# A minibinder against a Pyrodictiaceae DUF47 family protein

Target, a DUF47 family protein from Pyrodictiaceae: MVVVIDRSSLAKMLASLSAAIARIKRLERRCRLVKTEDCKDLRHIELVLERLKLRLETIAFIGFNIHPLLVETKSMLLEARKLLGEIGDPYIAALLVELGNEVEKLLVEMKVWEI

Starting binder: NQEEGEEMLRQSPTLSFEEITEVRKRLIRALEKILANPGEYSPEEVEFAREMLEYLKEEVAEAEAEAAAQ

Co-folded model of the target and the binder:
């Protein structure tokens, strides 16, 4: 089987992450007009979020032994939240919390399956 | 597929924007292989492959358009 992750949970996670990335890109455009050091930090956060998104896409593809990879994904989300805390955008913060909740939900479901 | 997917996961935490797009293209090729041999997979797997393929093609198209605008 190619797919292990519940398709509804995957769709929600990818949508939330895409929304956060779109928001970051919008902030980058605004920041470039002001030309602050924060613009470089926003580009880095975008890259971190894109790496997270690719990881979820790949996890869905390979279909097994994904629990340690989801734990790493949660760790990467927490790092992104720290960086975004310095920016202070509550919309992106809320999206990352929602994504973290979905990752936790999958970790619980995987434990039940593995037992 | 599992070996290829695991190699892709190993690489993902360090990739540049361009490298992310290239990995997505590798996923696209793997999904196209599934769709070319639908009888070897369950209907659920084929439907997932079709949906994920459409999604990933959009992602690659957006990334390439952004790169061209640079």
């Amino acid at each position: 089987m190619v797919v292990v992750i519940d398709r509804s949970s995957l769709a929600k996670m990818l949508a939330s992450l895409s929304a956060a990335i779109a928001r970051i890109k919008r902030l980058e455009r605004r920041c470039r007009l002001v030309k602050t050091e924060d613009c470089k930090d926003l580009r880095h956060i975008e890259l971190v979020l894109e790496r997270l998104k690719l990881r979820l896409e790949t996890i869905a593809f390979i279909g097994f032994n994904i629990h340690p990879l989801l734990v790493e994904t949660k760790s990467m989300l927490l790092e992104a939240r720290k960086l975004l805390g310095e920016i202070g955008d509550p919309y992106i913060a809320a999206l990352l919390v929602e994504l973290g909740n979905e990752v936790e939900k999958l970790l619980v479901e995987m434990k039940v399956w593995e037992i | 597929n599992q070996e290829e997917g695991e190699e892709m996961l190993r690489q993902s935490p360090t990739l540049s924007f361009e490298e992310i797009t290239e990995v997505r293209k590798r996923l696209i090729r793997a999904l196209e292989k599934i769709l070319a041999n639908p009888g070897e997979y369950s209907p659920e797997e084929v439907e997932f492959a079709r949906e994920m393929l459409e999604y990933l093609k959009e992602e690659v198209a957006e990334a390439e358009a952004e790169a061209a605008a640079q």

All structures and binding outcomes described here were computed, not measured.

## Helix 1 and the charged contacts

Variant Asn1Ser/Leu9Ala/Glu59Lys was predicted to be a severely compromised binder relative to the starting design, which remained the baseline. Binder Asn1 had touched target Phe61, Leu9 had nestled among target Arg55, Thr58, Ile59, Ile62 and Leu69, and Glu59 had formed a salt bridge with target Lys53. The variant could not be placed reliably on the target, so lost hydrophobic packing and the charge reversal were only possible causes.

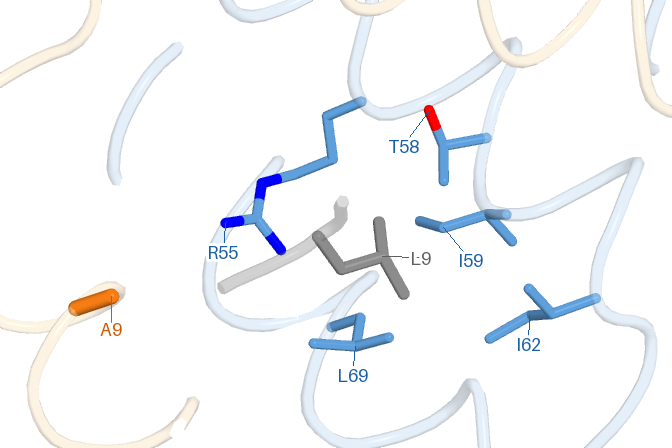
Leu9Ala laid onto the baseline pose near target Arg55, Ile59, Ile62 and Leu69, with the old side chain gray, the new one orange and target residues blue. Each close-up shows one of several predicted models, with close polar atoms joined by dashes; the description keeps to bonds found in a majority of the models.

Following Gln2Val/Leu9Tyr/Arg24Phe, the complex showed greatly impaired predicted binding. In the baseline, binder Gln2 lay against target Phe64, and Arg24 paired with target Glu50 and Glu57. Phenylalanine could not supply those salt bridges, and tyrosine may have been too bulky for the Leu9 site, but no dependable structure emerged to test either idea.

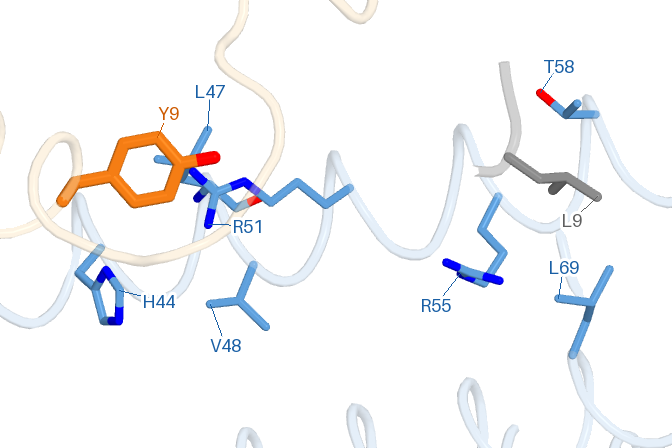
Leu9Tyr laid onto the baseline pose, with target residues including Arg51, Arg55, Thr58 and Leu69.

With Leu9Ala alone, affinity was expected to decrease. Alanine kept the backbone hydrogen bond to target Arg55 but gave up all of leucine's packing, and binder Met8 lost contact with target Thr58. A methyl group was apparently too small to cover this largely nonpolar patch, and Leu9 was retained.

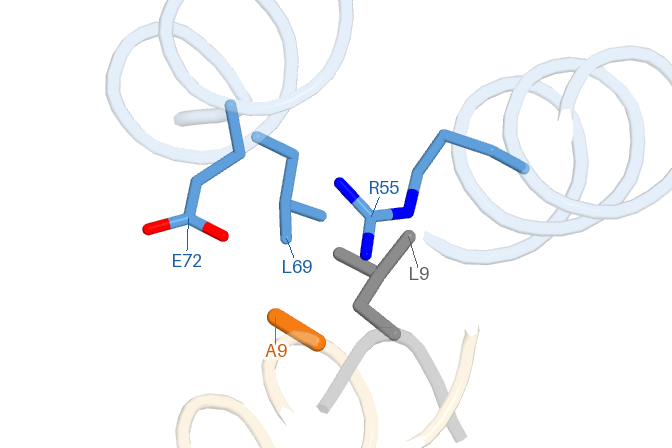
Leu9Ala with the old binder laid onto the new pose, beside target Arg55, Leu69 and Glu72.

## The first loop and its flanking helices

Pro13His, in the binder loop after helix 1, had a neutral influence on predicted binding. Proline had only grazed target Arg51 and Arg55, whereas histidine made a backbone hydrogen bond to Arg51. The added bond brought no evident benefit, and the baseline stood.

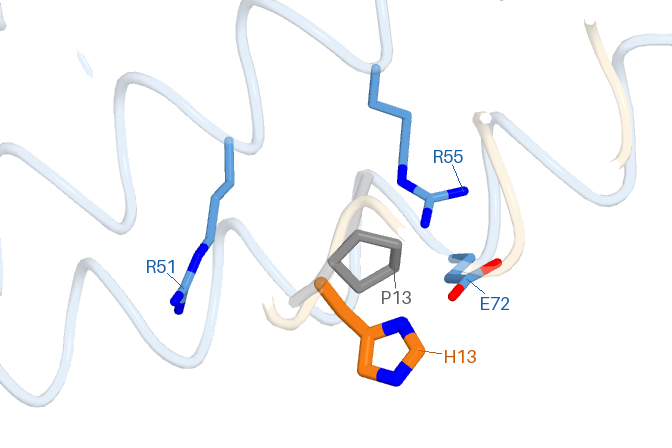
Pro13His beside target Arg51, Arg55 and Glu72.

Variant Phe17His was modelled as a compromised binder. On binder helix 2, phenylalanine had rested against target Arg43, Glu46, Leu47 and Glu50. Histidine still met Arg43 and Leu47 and hydrogen-bonded to Glu46, but no longer covered Glu50. Charged side chains have nonpolar stems, and this site seemed to reward covering them more than bonding to their tips.

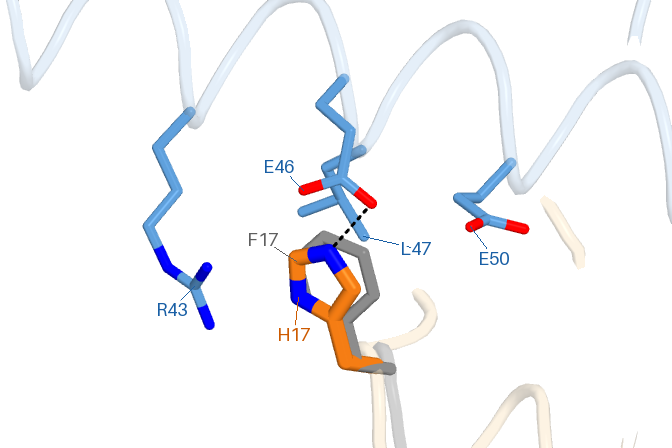
Phe17His among target Arg43, Glu46, Leu47 and Glu50.

Following Gly5Leu, the complex showed greatly improved predicted binding. Glycine in binder helix 1 had scarcely reached target Thr58, Phe61 and Ile62, while leucine settled against them all. Elsewhere, binder Ile34 and Phe48 gained contact with target Met1, and binder Asn1 and Ala30 lost their packing against target Phe61. Filling a vacant hydrophobic space next to binder Leu9 probably explained the gain. This variant became the baseline.

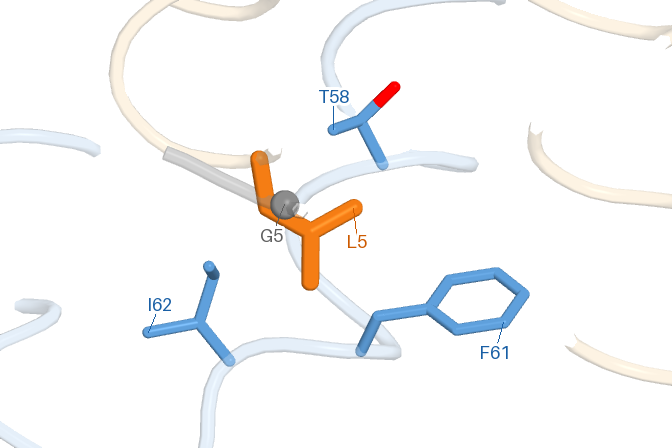
Gly5Leu beside target Thr58, Phe61 and Ile62.

With Pro13Gly, affinity was expected to fall sharply. The backbone hydrogen bond to target Arg51, which proline made in the new baseline, survived. However, binder Leu5 lost target Ile62, binder Ile34 and Phe48 lost target Met1, and binder Glu59 approached the like-charged target Glu57. Since histidine had been tolerated here, glycine's flexibility may have loosened the loop and shifted the helices.

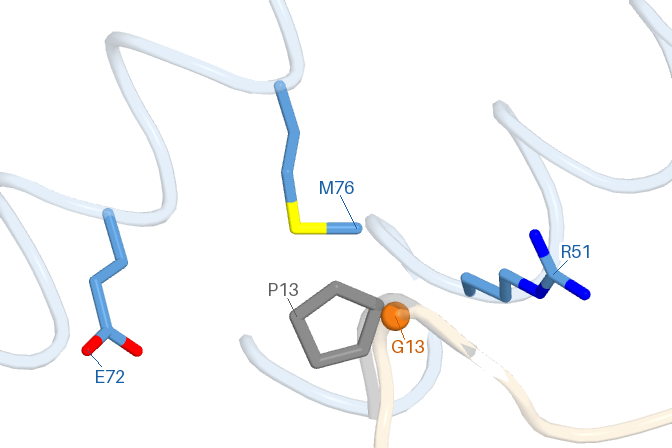
Pro13Gly with target Arg51, Glu72 and Met76.

Leu9Val/Pro13Gly/Val23Thr strongly disfavored binding in the prediction. The shorter Val9 still reached target Arg55, Thr58 and Leu69, but not Ile59 or Ile62. Binder Gly13 kept its backbone bond to target Arg51, and Thr23 on helix 2 met target Leu54 as valine had. Pro13Gly had already been very costly alone, so any added penalty from the other substitutions was unclear.

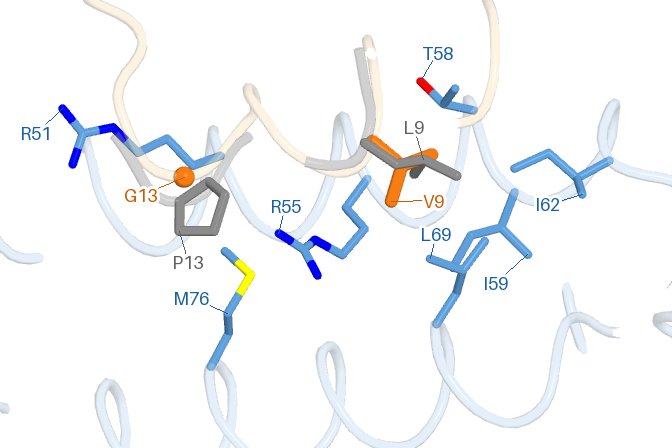
Leu9Val/Pro13Gly with target residues including Arg51, Arg55, Ile59, Ile62 and Leu69.

## The acidic residues of helix 3

Variant Glu51Asp was predicted to bind about as well as the baseline and was not carried forward. Aspartate preserved the salt bridge to target Arg7, suggesting that the long, flexible arginine could accommodate a shorter partner.

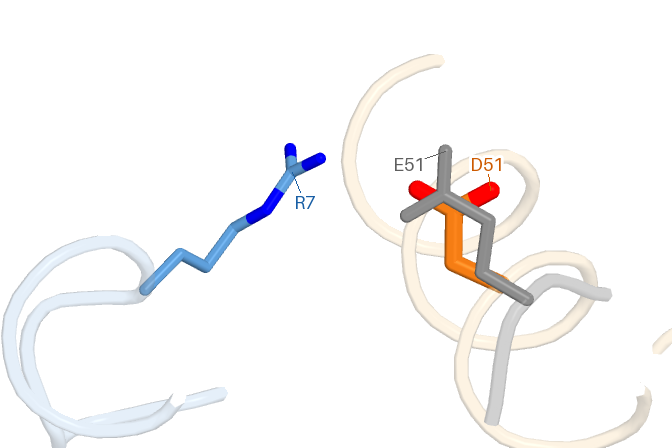
Glu51Asp beside target Arg7.

Following Glu47Asp/Glu59Lys/Glu62Arg, computed binding was severely impaired. Binder Glu47 had only brushed target Arg7, but Glu59 and Glu62 had formed salt bridges with target Lys53 and Lys25, respectively. Reversing both charges plausibly turned attraction into repulsion, although the variant gave no trustworthy bound arrangement and no single substitution could be blamed.

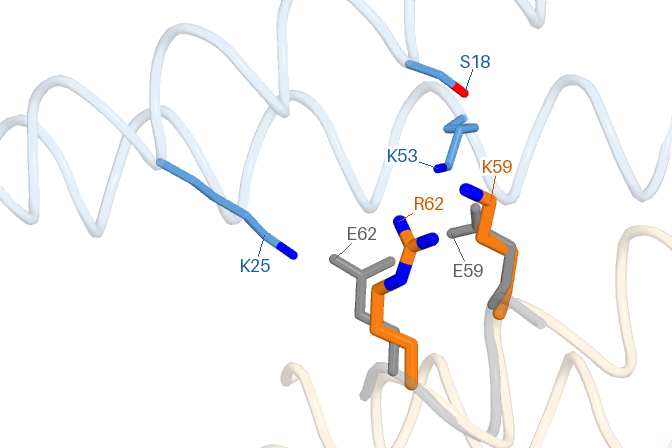
Glu59Lys/Glu62Arg with target Ser18, Lys25 and Lys53.

## The interface rim and the loops

With Glu6Leu/Ala30Tyr/Glu54Pro, affinity was expected to increase. On binder helix 1, Glu6 had lacked a lasting target contact, whereas Leu6 reached target Leu69. On helix 2, Tyr30 lay against target Phe61, which alanine had hardly met. Binder Phe48 also exchanged target Leu10 for Phe61, while binder position 54 had no consistent partner before or after.

Wider hydrophobic coverage was a reasonable explanation, but the substitutions were not tested separately. Proline usually strains a helix, so Pro54 in helix 3 may simply have been tolerated. All three entered the baseline.

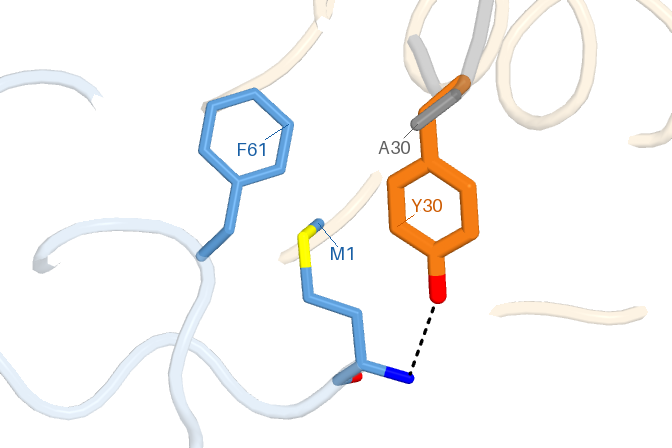
Ala30Tyr with target Met1 and Phe61.

Pro13Ala had a neutral influence on modelled binding and was not kept. The backbone bond to target Arg51 persisted, and binder Glu47 gained a salt bridge with target Arg7. With alanine and histidine both tolerated, the position seemed to need a backbone less flexible than glycine's, rather than proline specifically.

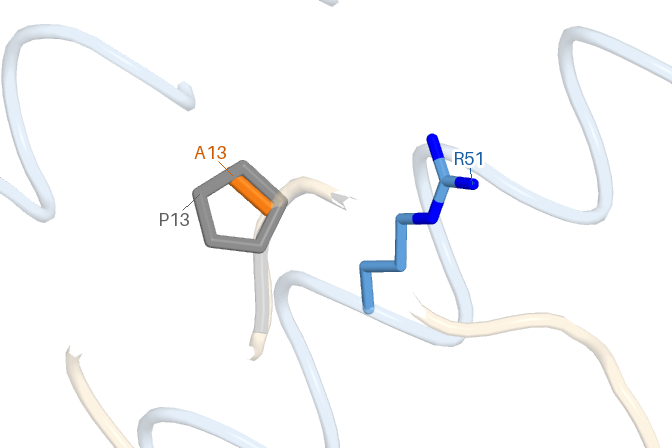
Pro13Ala beside target Arg51.

Variant Thr14Asn/Val23Thr/Glu59Arg was predicted to be equivalent to the baseline, which stayed in place. Binder Asn14 lost threonine's backbone bond to target Arg51, while Thr23 maintained the contact with target Leu54. Binder Arg59 replaced the salt bridge to target Lys53 with a like-charge pairing, but also removed an acid from beside target Glu50 and Glu57. These electrostatic effects may have roughly cancelled.

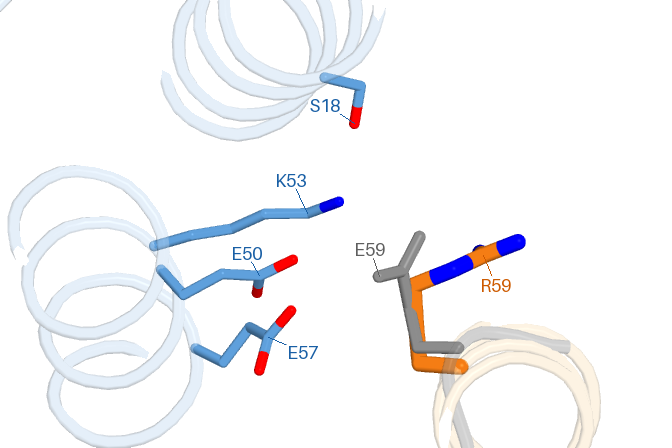
Glu59Arg among target Ser18, Glu50, Lys53 and Glu57.

Following Arg10Glu/Arg26Glu/Pro38Ala, the complex showed impaired predicted binding. These binder positions, in helix 1, helix 2 and the second loop, made no persistent target contact in either form, so direct contacts did not explain the result. Binder Leu27 and Tyr30 lost their hold on target Phe61 while binder Met52 reached it, hinting at an indirect shift of the helices.

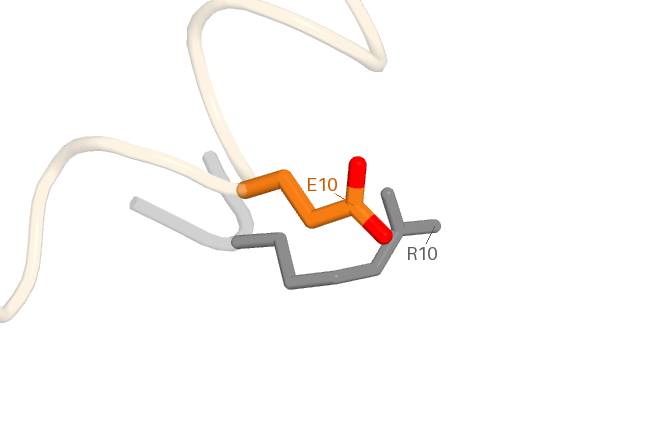
Arg10Glu, with no target residue near enough to be drawn.

## Binder position 17 and the central target helix

With Phe17Leu/Glu51Gln/Met52Arg, affinity was expected to decrease. Binder Leu17 retained target Leu47 and Glu50 but lost Arg43 and Glu46, and Gln51 gave up the salt bridge to target Arg7. On helix 3, where methionine had only skimmed target Glu57, Arg52 formed a salt bridge with it and leaned on target Leu14. Around target Phe61, binder Ile34 and Ala49 replaced Leu27 and Tyr30. The new contacts apparently did not make up for the combined losses.

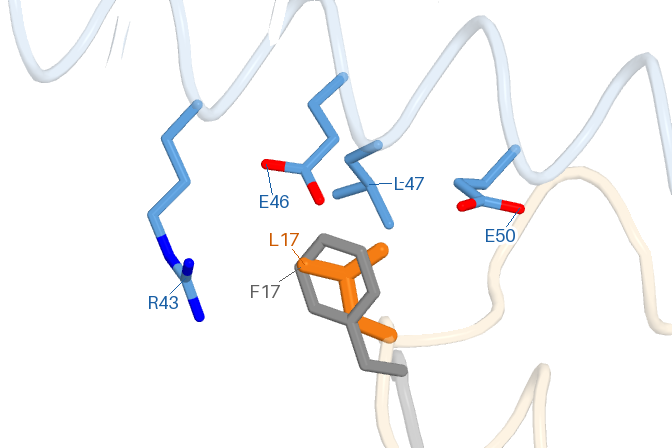
Phe17Leu among target Arg43, Glu46, Leu47 and Glu50.

Leu15Phe/Phe17Gln/Arg24Tyr strongly disfavored computed binding. In the baseline, binder loop residue Leu15 made a backbone bond to target Arg51, Phe17 covered the patch around target Leu47, and Arg24 bridged target Glu50 and Glu57. Removing both the aromatic cover and the positive charge probably undermined helix 2's grip, but the variant's placement was too uncertain to assign new contacts.

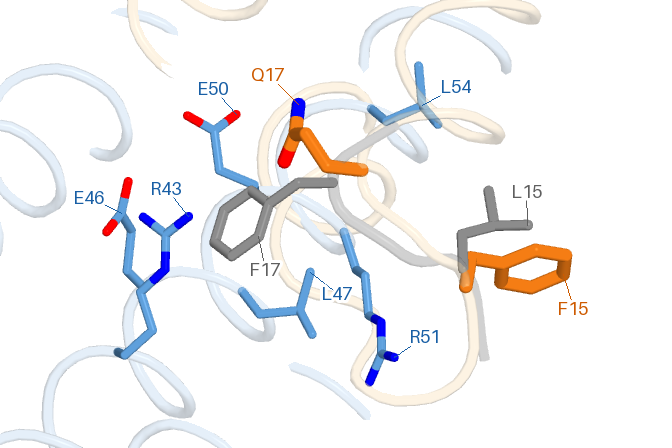
Leu15Phe/Phe17Gln laid onto the baseline pose, with target Arg43, Glu46, Leu47, Glu50, Arg51 and Leu54.

## The interface as a whole

The best design carried Gly5Leu/Glu6Leu/Ala30Tyr/Glu54Pro. It was predicted to bind far better than the starting design, and its interface was modelled with confidence.

Final binder: NQEELLEMLRQSPTLSFEEITEVRKRLIRYLEKILANPGEYSPEEVEFAREMLPYLKEEVAEAEAEAAAQ

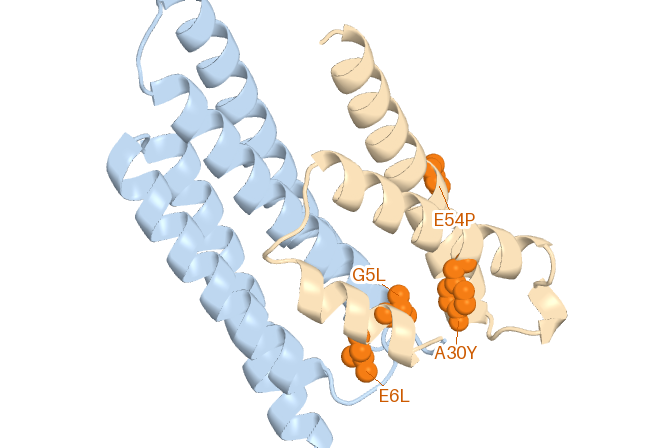
The final complex, with the target pale blue, the binder pale orange and the Gly5Leu/Glu6Leu/Ala30Tyr/Glu54Pro side chains as orange spheres.

The predictions favored hydrophobic coverage of target Thr58, Ile59, Phe61, Ile62 and Leu69. Leucines at binder positions 5 and 9 had the clearest support, while Leu6 and Tyr30 extended that surface as part of a combined gain. At binder position 17, they favored a large nonpolar ring over target Leu47 and its charged neighbors.

Around this core, the favored design kept binder Arg24 opposite target Glu50 and Glu57, an acid at position 51 opposite target Arg7, and loop backbone bonds to target Arg51, though none was shown individually to be essential. Binder position 13 accepted proline, alanine or histidine, and positions 23 and 59 tolerated threonine and arginine in one combination.

The predictions argued against alanine at binder position 9, glycine at 13 and histidine at 17. They also disfavored combinations that put an aromatic residue at 24, reversed the charges at 59 and 62 together, or altered the noncontacting positions 10, 26 and 38.